The target is a bacterial antitoxin Xre/MbcA/ParS-like toxin-binding domain-containing protein, or possibly one domain of it: MTAINTASDPITQVHRQAVAAPLTEVAGLLQEVLSRRLTAFIAGVKDGKTVSRWANGEVTEIREHETEQRLRTAYEIAQLLLLHDSPQTVKAWFIGLNPQLDDRSPAEVIREGQLREALAAARAFVVGG

The starting design is a 65-residue minibinder: MKEKVEKFAKKIIRTSKNPKMGKRVIKALREKFEEYLRKIAEGDKDAAFLADLLLGAFEDALNNN

The two are predicted to dock like this:
Amino acid sequence: MTAINTASDPITQVHRQAVAAPLTEVAGLLQEVLSRRLTAFIAGVKDGKTVSRWANGEVTEIREHETEQRLRTAYEIAQLLLLHDSPQTVKAWFIGLNPQLDDRSPAEVIREGQLREALAAARAFVVGG
Amino acid sequence: MKEKVEKFAKKIIRTSKNPKMGKRVIKALREKFEEYLRKIAEGDKDAAFLADLLLGAFEDALNNN
Repeated sequence: MTAINTASDPITQVHRQAVAAPLTEVAGLLQEVLSRRLTAFIAGVKDGKTVSRWANGEVTEIREHETEQRLRTAYEIAQLLLLHDSPQTVKAWFIGLNPQLDDRSPAEVIREGQLREALAAARAFVVGG
Repeated sequence: MKEKVEKFAKKIIRTSKNPKMGKRVIKALREKFEEYLRKIAEGDKDAAFLADLLLGAFEDALNNN
């Protein structure tokens, strides 16, 4: 008996989606919410064309594990925040100064590989406000 | 730079579903750009590059009404 429906738990659902979503969906959402340039910066790639190639399916896998983890963490955060506010608010959160992240922006922190810290900051932001 | 930040802040206010959340991100955004401005005035070329990249992201949002 599946008495507990984990699909009704938004945090768990967002996490599962970030793990499982196809690259086209991950990159598509991020370029739409954050722009191609900011998405490329977060992922640590030189060029927004790389993001476009992921989003349109021309490239179906990311060779570098850390690049993929940055992208999927940003996707998880973006989806979590979109449950609570507009894409504009979400974009601003990624860019703005965050005291929990030592006054760095979440975009910088994700690019630097501190993925757990960025995710914790996003969850704290949702709870506090 | 400041004009673009304030235009984006107005868009957040107009579109935000959670005014408390919107207010917090606007404050955070202003603080970050004040930091970039201080660093640019001190000659920090990395800060200048990042500020330009982030302003480009704003321009996309401002043009998509």

The site centres on the target helix carrying Gln88, Lys91, Ala92 and Ile95, with loops holding Asp85, Leu97 and Asp103 around it and Leu38, Phe41 and Phe125 on neighbouring helices. The binder meets this surface with three helices. All structures here are computed, and every verdict on binding comes from a prediction about the interface rather than a measurement. Each mutant carries a substitution in the binder and is compared with the incumbent, the best design so far.

What happens on changing Lys11 to Arg in the binder's first helix?

The substitution is predicted to be neutral. Lysine rests against the target's Gln88, and arginine, also long and positively charged, does the same. Elsewhere, the binder's Ala57 gains a contact with the target's Leu38, to no evident advantage. The starting design remains the incumbent.

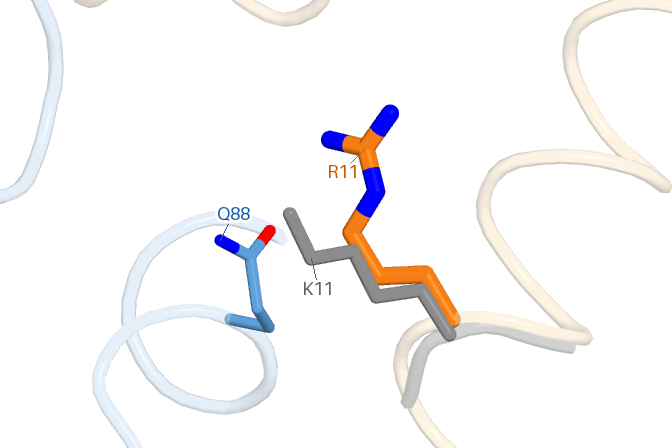
Lys11 to Arg beside the target's Gln88, with the old side chain gray, the new one orange and target residues blue. These views use one predicted model apiece and draw its polar contacts as dashes; some don't hold up in repeat predictions, and the text doesn't count them.

How does the opposite exchange, Arg24 to Lys, fare in the second helix?

Predicted affinity is about the same, and Arg24 stays. Either side chain lies against the target's Phe125 and hydrogen bonds to the backbone of its Gly128, so a long stem with a donor at the tip seems to suffice. The mutant also brings the binder's Ala61 against the target's Lys91.

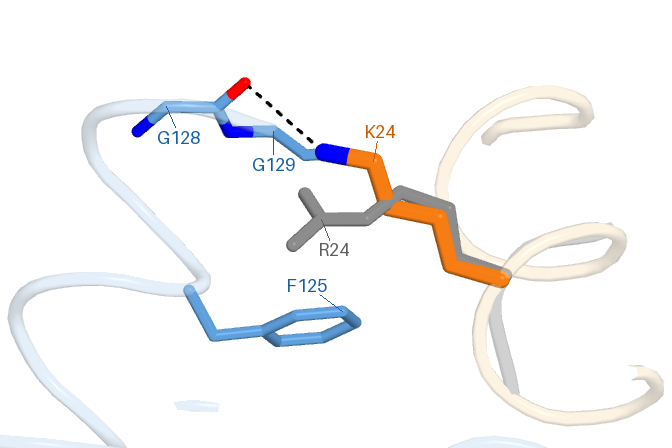
Arg24 to Lys, with the target's Phe125, Gly128 and Gly129.

What about Lys32 to Arg, further along that helix?

Predicted affinity falls sharply, and the mutant is set aside. Lysine lies across the target's Gly96 and Leu97, hydrogen bonds to the backbone of its Asp103 and forms a salt bridge with its Glu108. Arginine keeps only the Leu97 contact and makes a salt bridge with Asp103 instead. The binder's Asn18, Met21 and Arg24 each lose a contact too. Positive charge alone is apparently not enough: the broad guanidinium group may not fit where lysine's compact amine does.

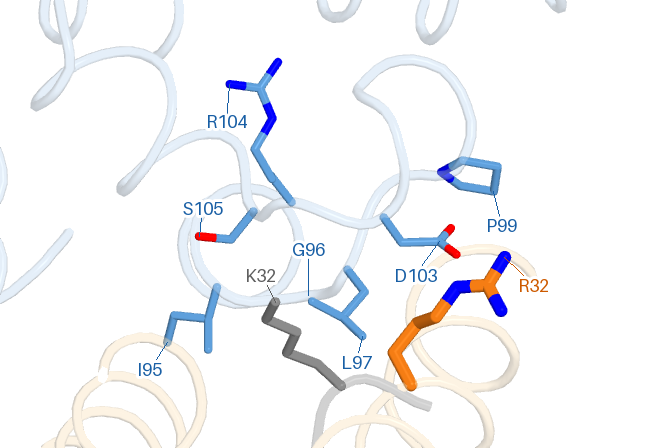
Lys32 to Arg among target residues including Gly96, Leu97 and Asp103.

Does changing Thr15 to Asn, at the end of the first helix, matter?

It is expected to make little difference. Threonine hydrogen bonds to the target's Gln88, whereas asparagine touches that residue without the bond. This suggests that the bond contributes little, as is common where water can take a partner's place. Thr15 is retained.

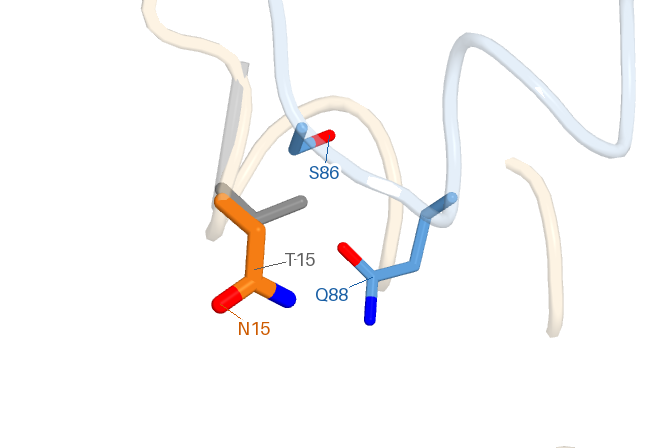
Thr15 to Asn near the target's Ser86 and Gln88.

What follows from Val25 to Ser in the second helix?

This substitution is predicted to be deleterious and is not kept. Valine nestles among the target's Thr89, Ala92, Trp93 and Phe125, a largely hydrophobic patch. Serine makes no lasting contact with the target, and the binder is modelled in a different pose. A small polar side chain probably cannot replace the branched hydrocarbon that seats the helix here.

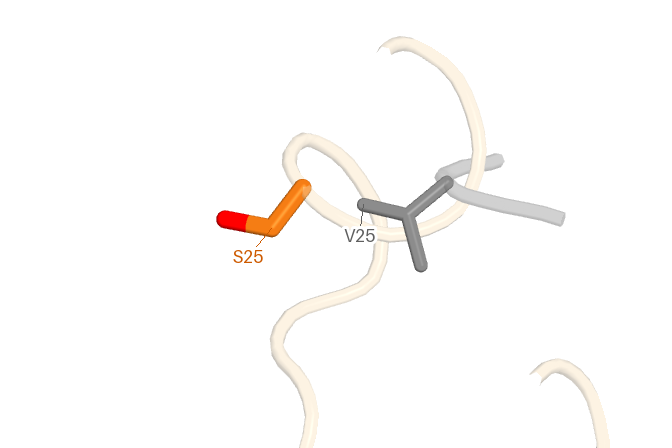
Val25 to Ser, with the old binder laid onto the new pose and no target residue near enough to draw.

And Ala28 to Leu, one turn further on?

Predicted affinity holds level, so the incumbent is unchanged. Alanine sits against the target's Gly96, while leucine reaches its Leu97 and Pro99; both keep a backbone-to-backbone hydrogen bond with Leu97. Meanwhile, the binder's Thr15 and Asn18 lose hydrogen bonds, and its Met21 parts from the target's Val126. The new hydrophobic contact may be offset by those losses.

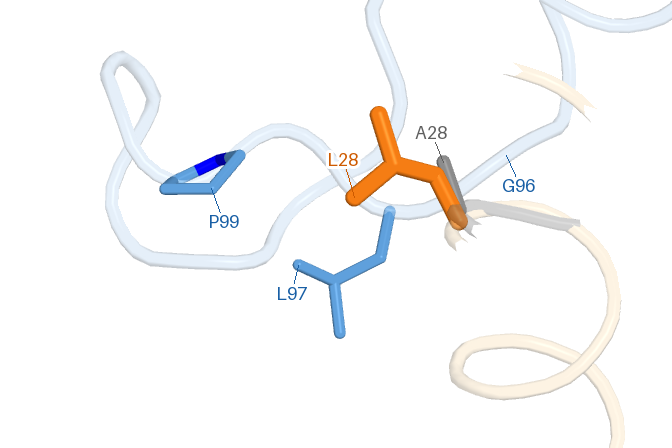
Ala28 to Leu alongside the target's Gly96, Leu97 and Pro99.

What is the effect of Lys32 to Gln?

It is expected to hurt badly, and lysine stays. The mutant cannot be placed reliably on the target, so its contacts are unknown. Glutamine can donate hydrogen bonds, but it is shorter and has no charge to pair with the target's Glu108. Together with the arginine result, this suggests that the position depends on both the charge and the shape of lysine.

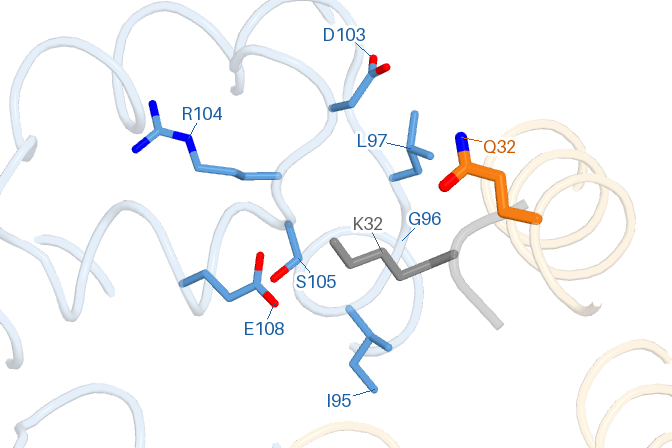
Lys32 to Gln laid onto the earlier design's pose, with target residues including Leu97, Asp103 and Glu108.

How does the design respond to Leu37 to Glu in the second helix?

Predicted affinity rises, and this mutant becomes the incumbent. Neither leucine nor glutamate is in consistent contact with the target, so the contacts do not explain the gain. A charged side chain might suit this part of the binder's own fold or surface better, but that is conjecture.

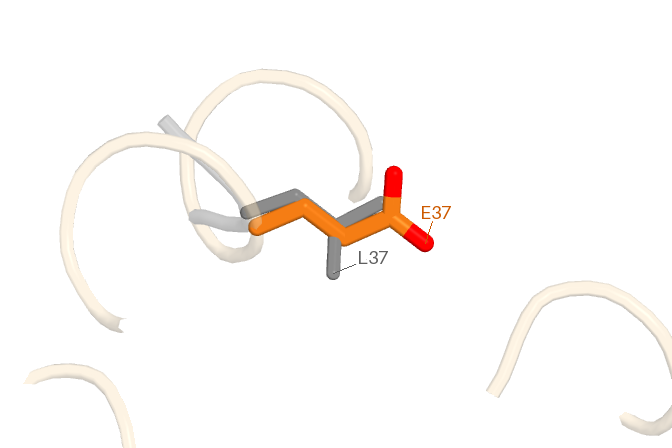
Leu37 to Glu, with no target residue close enough to show.

With Glu37 in place, what does Leu54 to Ser do in the third helix?

It is predicted to be strongly beneficial and is carried forward. In the incumbent, leucine touches the target's Leu38 and Ile95; serine touches only Ile95. The binder's Lys17 and Asn18 each give up a contact with the target's Asp85, and its Tyr36 loses a hydrogen bond to the target's Glu108. Such losses do not account for an improvement. One possibility is that a smaller side chain lets the third helix settle more comfortably against the target.

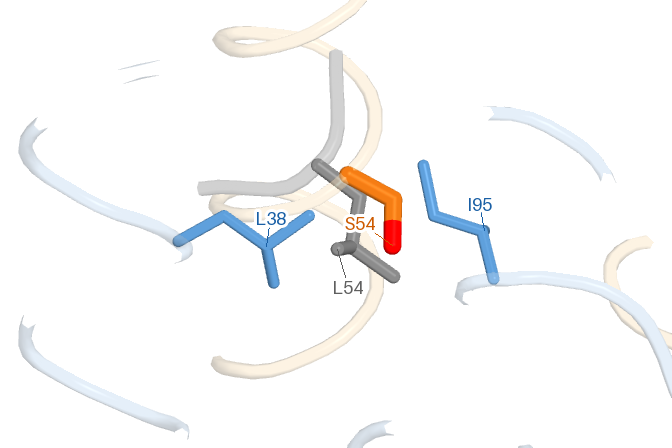
Leu54 to Ser next to the target's Leu38 and Ile95.

What comes of Met21 to Ala, early in the second helix?

The predicted effect is neutral, and Met21 remains. Methionine spans the target's His84, Phe125, Val126 and Gly129, of which alanine reaches only Phe125. The binder's Ser16 and Lys17 also lose their hydrogen bonds to the target's Asp85. This edge of the interface seems to contribute less than its contacts would suggest.

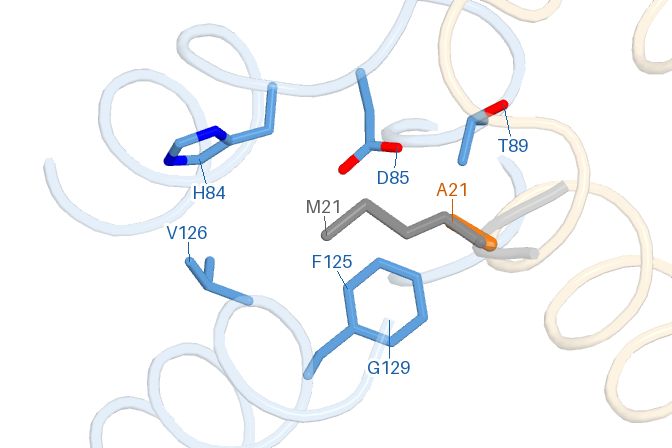
Met21 to Ala amid target residues including His84, Phe125, Val126 and Gly129.

What if a charge on the second helix is reversed, with Glu35 to Lys?

Predicted affinity is lower, so the substitution is dropped. Both side chains only graze the target's Leu97 and Asp103, while the binder's Lys17 and Asn18 regain their contacts with the target's Asp85. Lysine might look attractive near an aspartate, but no salt bridge forms, and the contacts leave the decline unexplained. It could arise within the binder, where Lys35 would sit one turn from the like-charged Lys32.

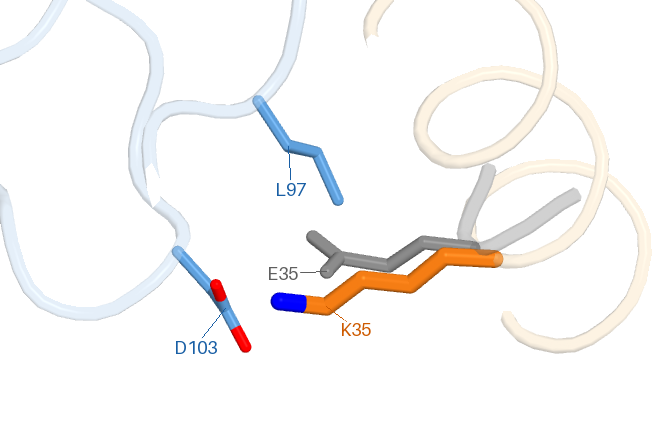
Glu35 to Lys near the target's Leu97 and Asp103.

How does Phe58 to Ile, in the third helix, compare with the incumbent?

It is expected to help, and it joins Glu37 and Ser54 in a new incumbent. Isoleucine preserves phenylalanine's hydrophobic contact with the target's Ile95. Nearby, the binder's Ala57 now meets the target's Leu38, and the binder's Asp60 forms a salt bridge with the target's Lys91. Removing the bulky ring may let this helix fit more closely, apparently outweighing a new approach of the binder's Glu35 to the like-charged Asp103 of the target.

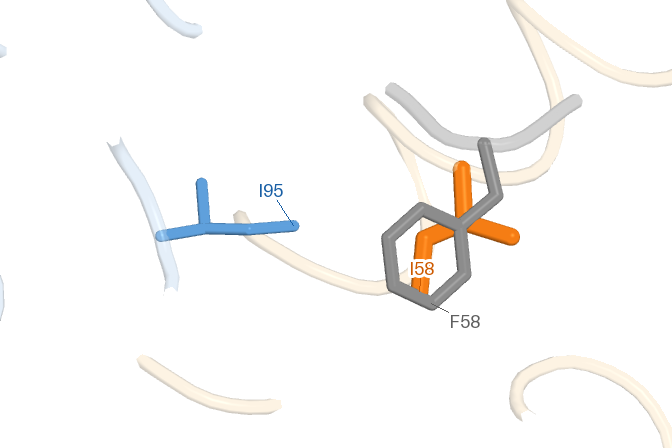
Phe58 to Ile beside the target's Ile95.

What does Lys11 to Arg do in this new background?

Once again, predicted affinity is essentially unchanged. Both side chains lean on the target's Gln88, just as before, so the substitutions in the other helices seem not to have altered what this position tolerates. Lys11 is kept.

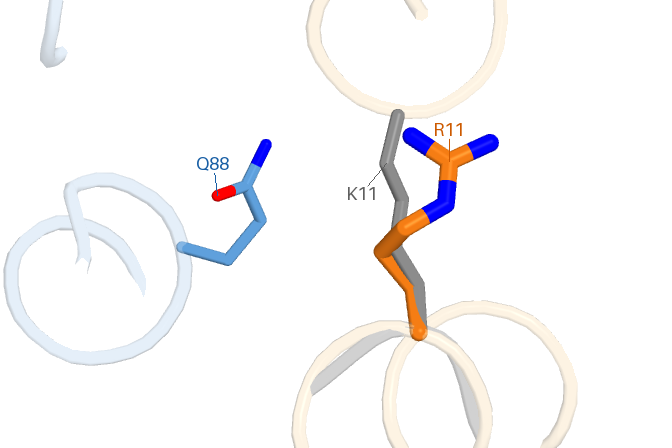
Lys11 to Arg in the updated binder, with the target's Gln88.

And if the charge at binder position 35 is removed, with Glu35 to Leu?

That is predicted to be neutral, leaving the incumbent in place. Glutamate lies close to the negative charge of the target's Asp103, whereas leucine merely brushes that residue and the target's Leu97. Relieving the apparent repulsion brings no clear gain, perhaps because water already screens it. Of the two replacements tried here, only the positive one is expected to hurt.

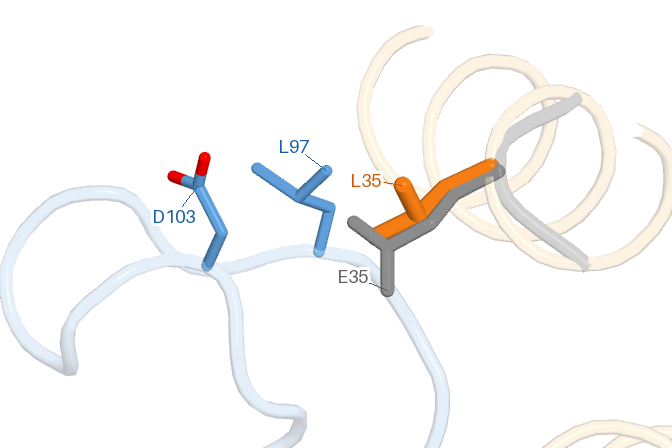
Glu35 to Leu, with the target's Leu97 and Asp103.

What is the result of Asp60 to Ser, late in the third helix?

Predicted affinity hardly moves, and Asp60 stays. Aspartate contacts the target's Ser35 and forms the salt bridge with its Lys91, while serine only skims both. The bridge therefore looks dispensable, which also argues against it being the main reason for the gain with Ile58.

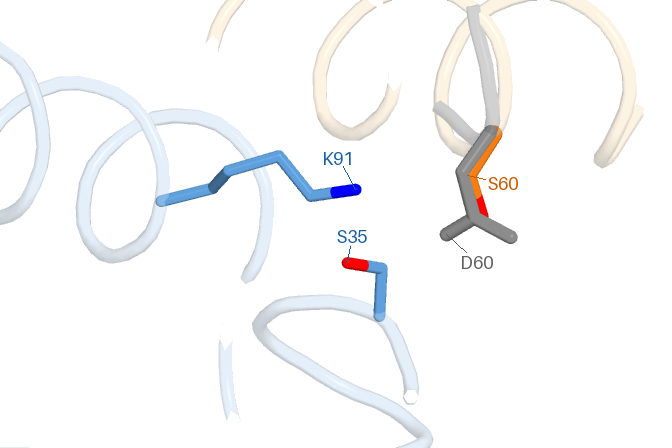
Asp60 to Ser near the target's Ser35 and Lys91.

How does Ala57 to Glu, in the same helix, turn out?

It is expected neither to help nor to hurt, and is not adopted. Alanine touches the target's Leu38, and its backbone hydrogen bonds to the target's Lys91. Glutamate lies against the target's Leu38, Lys91 and Ile95, hydrogen bonds to its Ser35 and the backbone of its Leu38, and forms a salt bridge with Lys91. However, the binder's Thr15, Ile58 and Asp60 lose contacts with the target's Ser86, Ile95 and Ser35, respectively. These losses, and the cost of stripping water from a carboxylate, may cancel the gains.

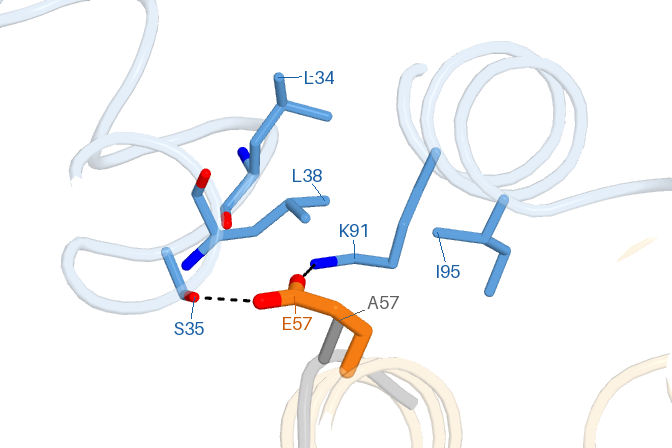
Ala57 to Glu among the target's Leu34, Ser35, Leu38, Lys91 and Ile95.

The best design overall combines Leu37 to Glu, Leu54 to Ser and Phe58 to Ile. Its interface is modelled with confidence, and its predicted affinity is far higher than that of the starting design.

Its sequence is: MKEKVEKFAKKIIRTSKNPKMGKRVIKALREKFEEYERKIAEGDKDAAFLADLSLGAIEDALNNN

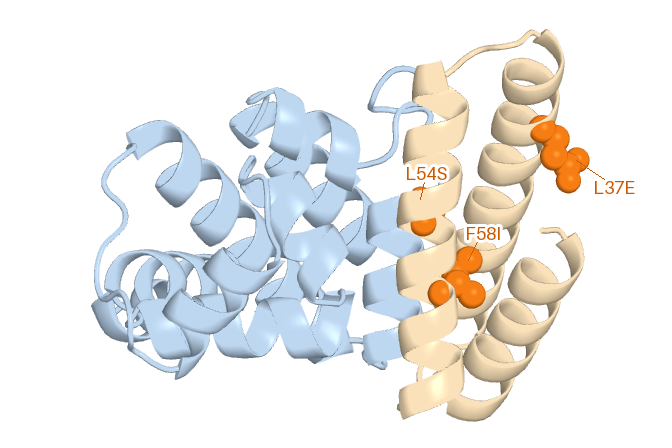
The final complex, with the target pale blue, the binder pale orange and the side chains that differ from the start as orange spheres.

What, then, does this target want from a binder?

The predictions favor two anchors on the binder's second helix. One is a compact hydrophobic side chain, Val25, set among the target's Thr89, Ala92, Trp93 and Phe125. The other is Lys32, reaching the target's Asp103 backbone and Glu108. On the third helix, they favor modest bulk facing the target's Ile95: serine over leucine at position 54, and isoleucine over phenylalanine at 58. They also prefer glutamate to leucine at binder position 37, for reasons the interface does not reveal.

The binder residues to avoid, according to the predictions, are serine at 25, arginine or glutamine at 32, and lysine at 35. Binder positions 11, 15, 21, 24, 28, 57 and 60 tolerate the replacements tried, even when contacts come or go. Overall, the predictions favor preserving the two anchors and refining the fit of the third helix over simply adding contacts.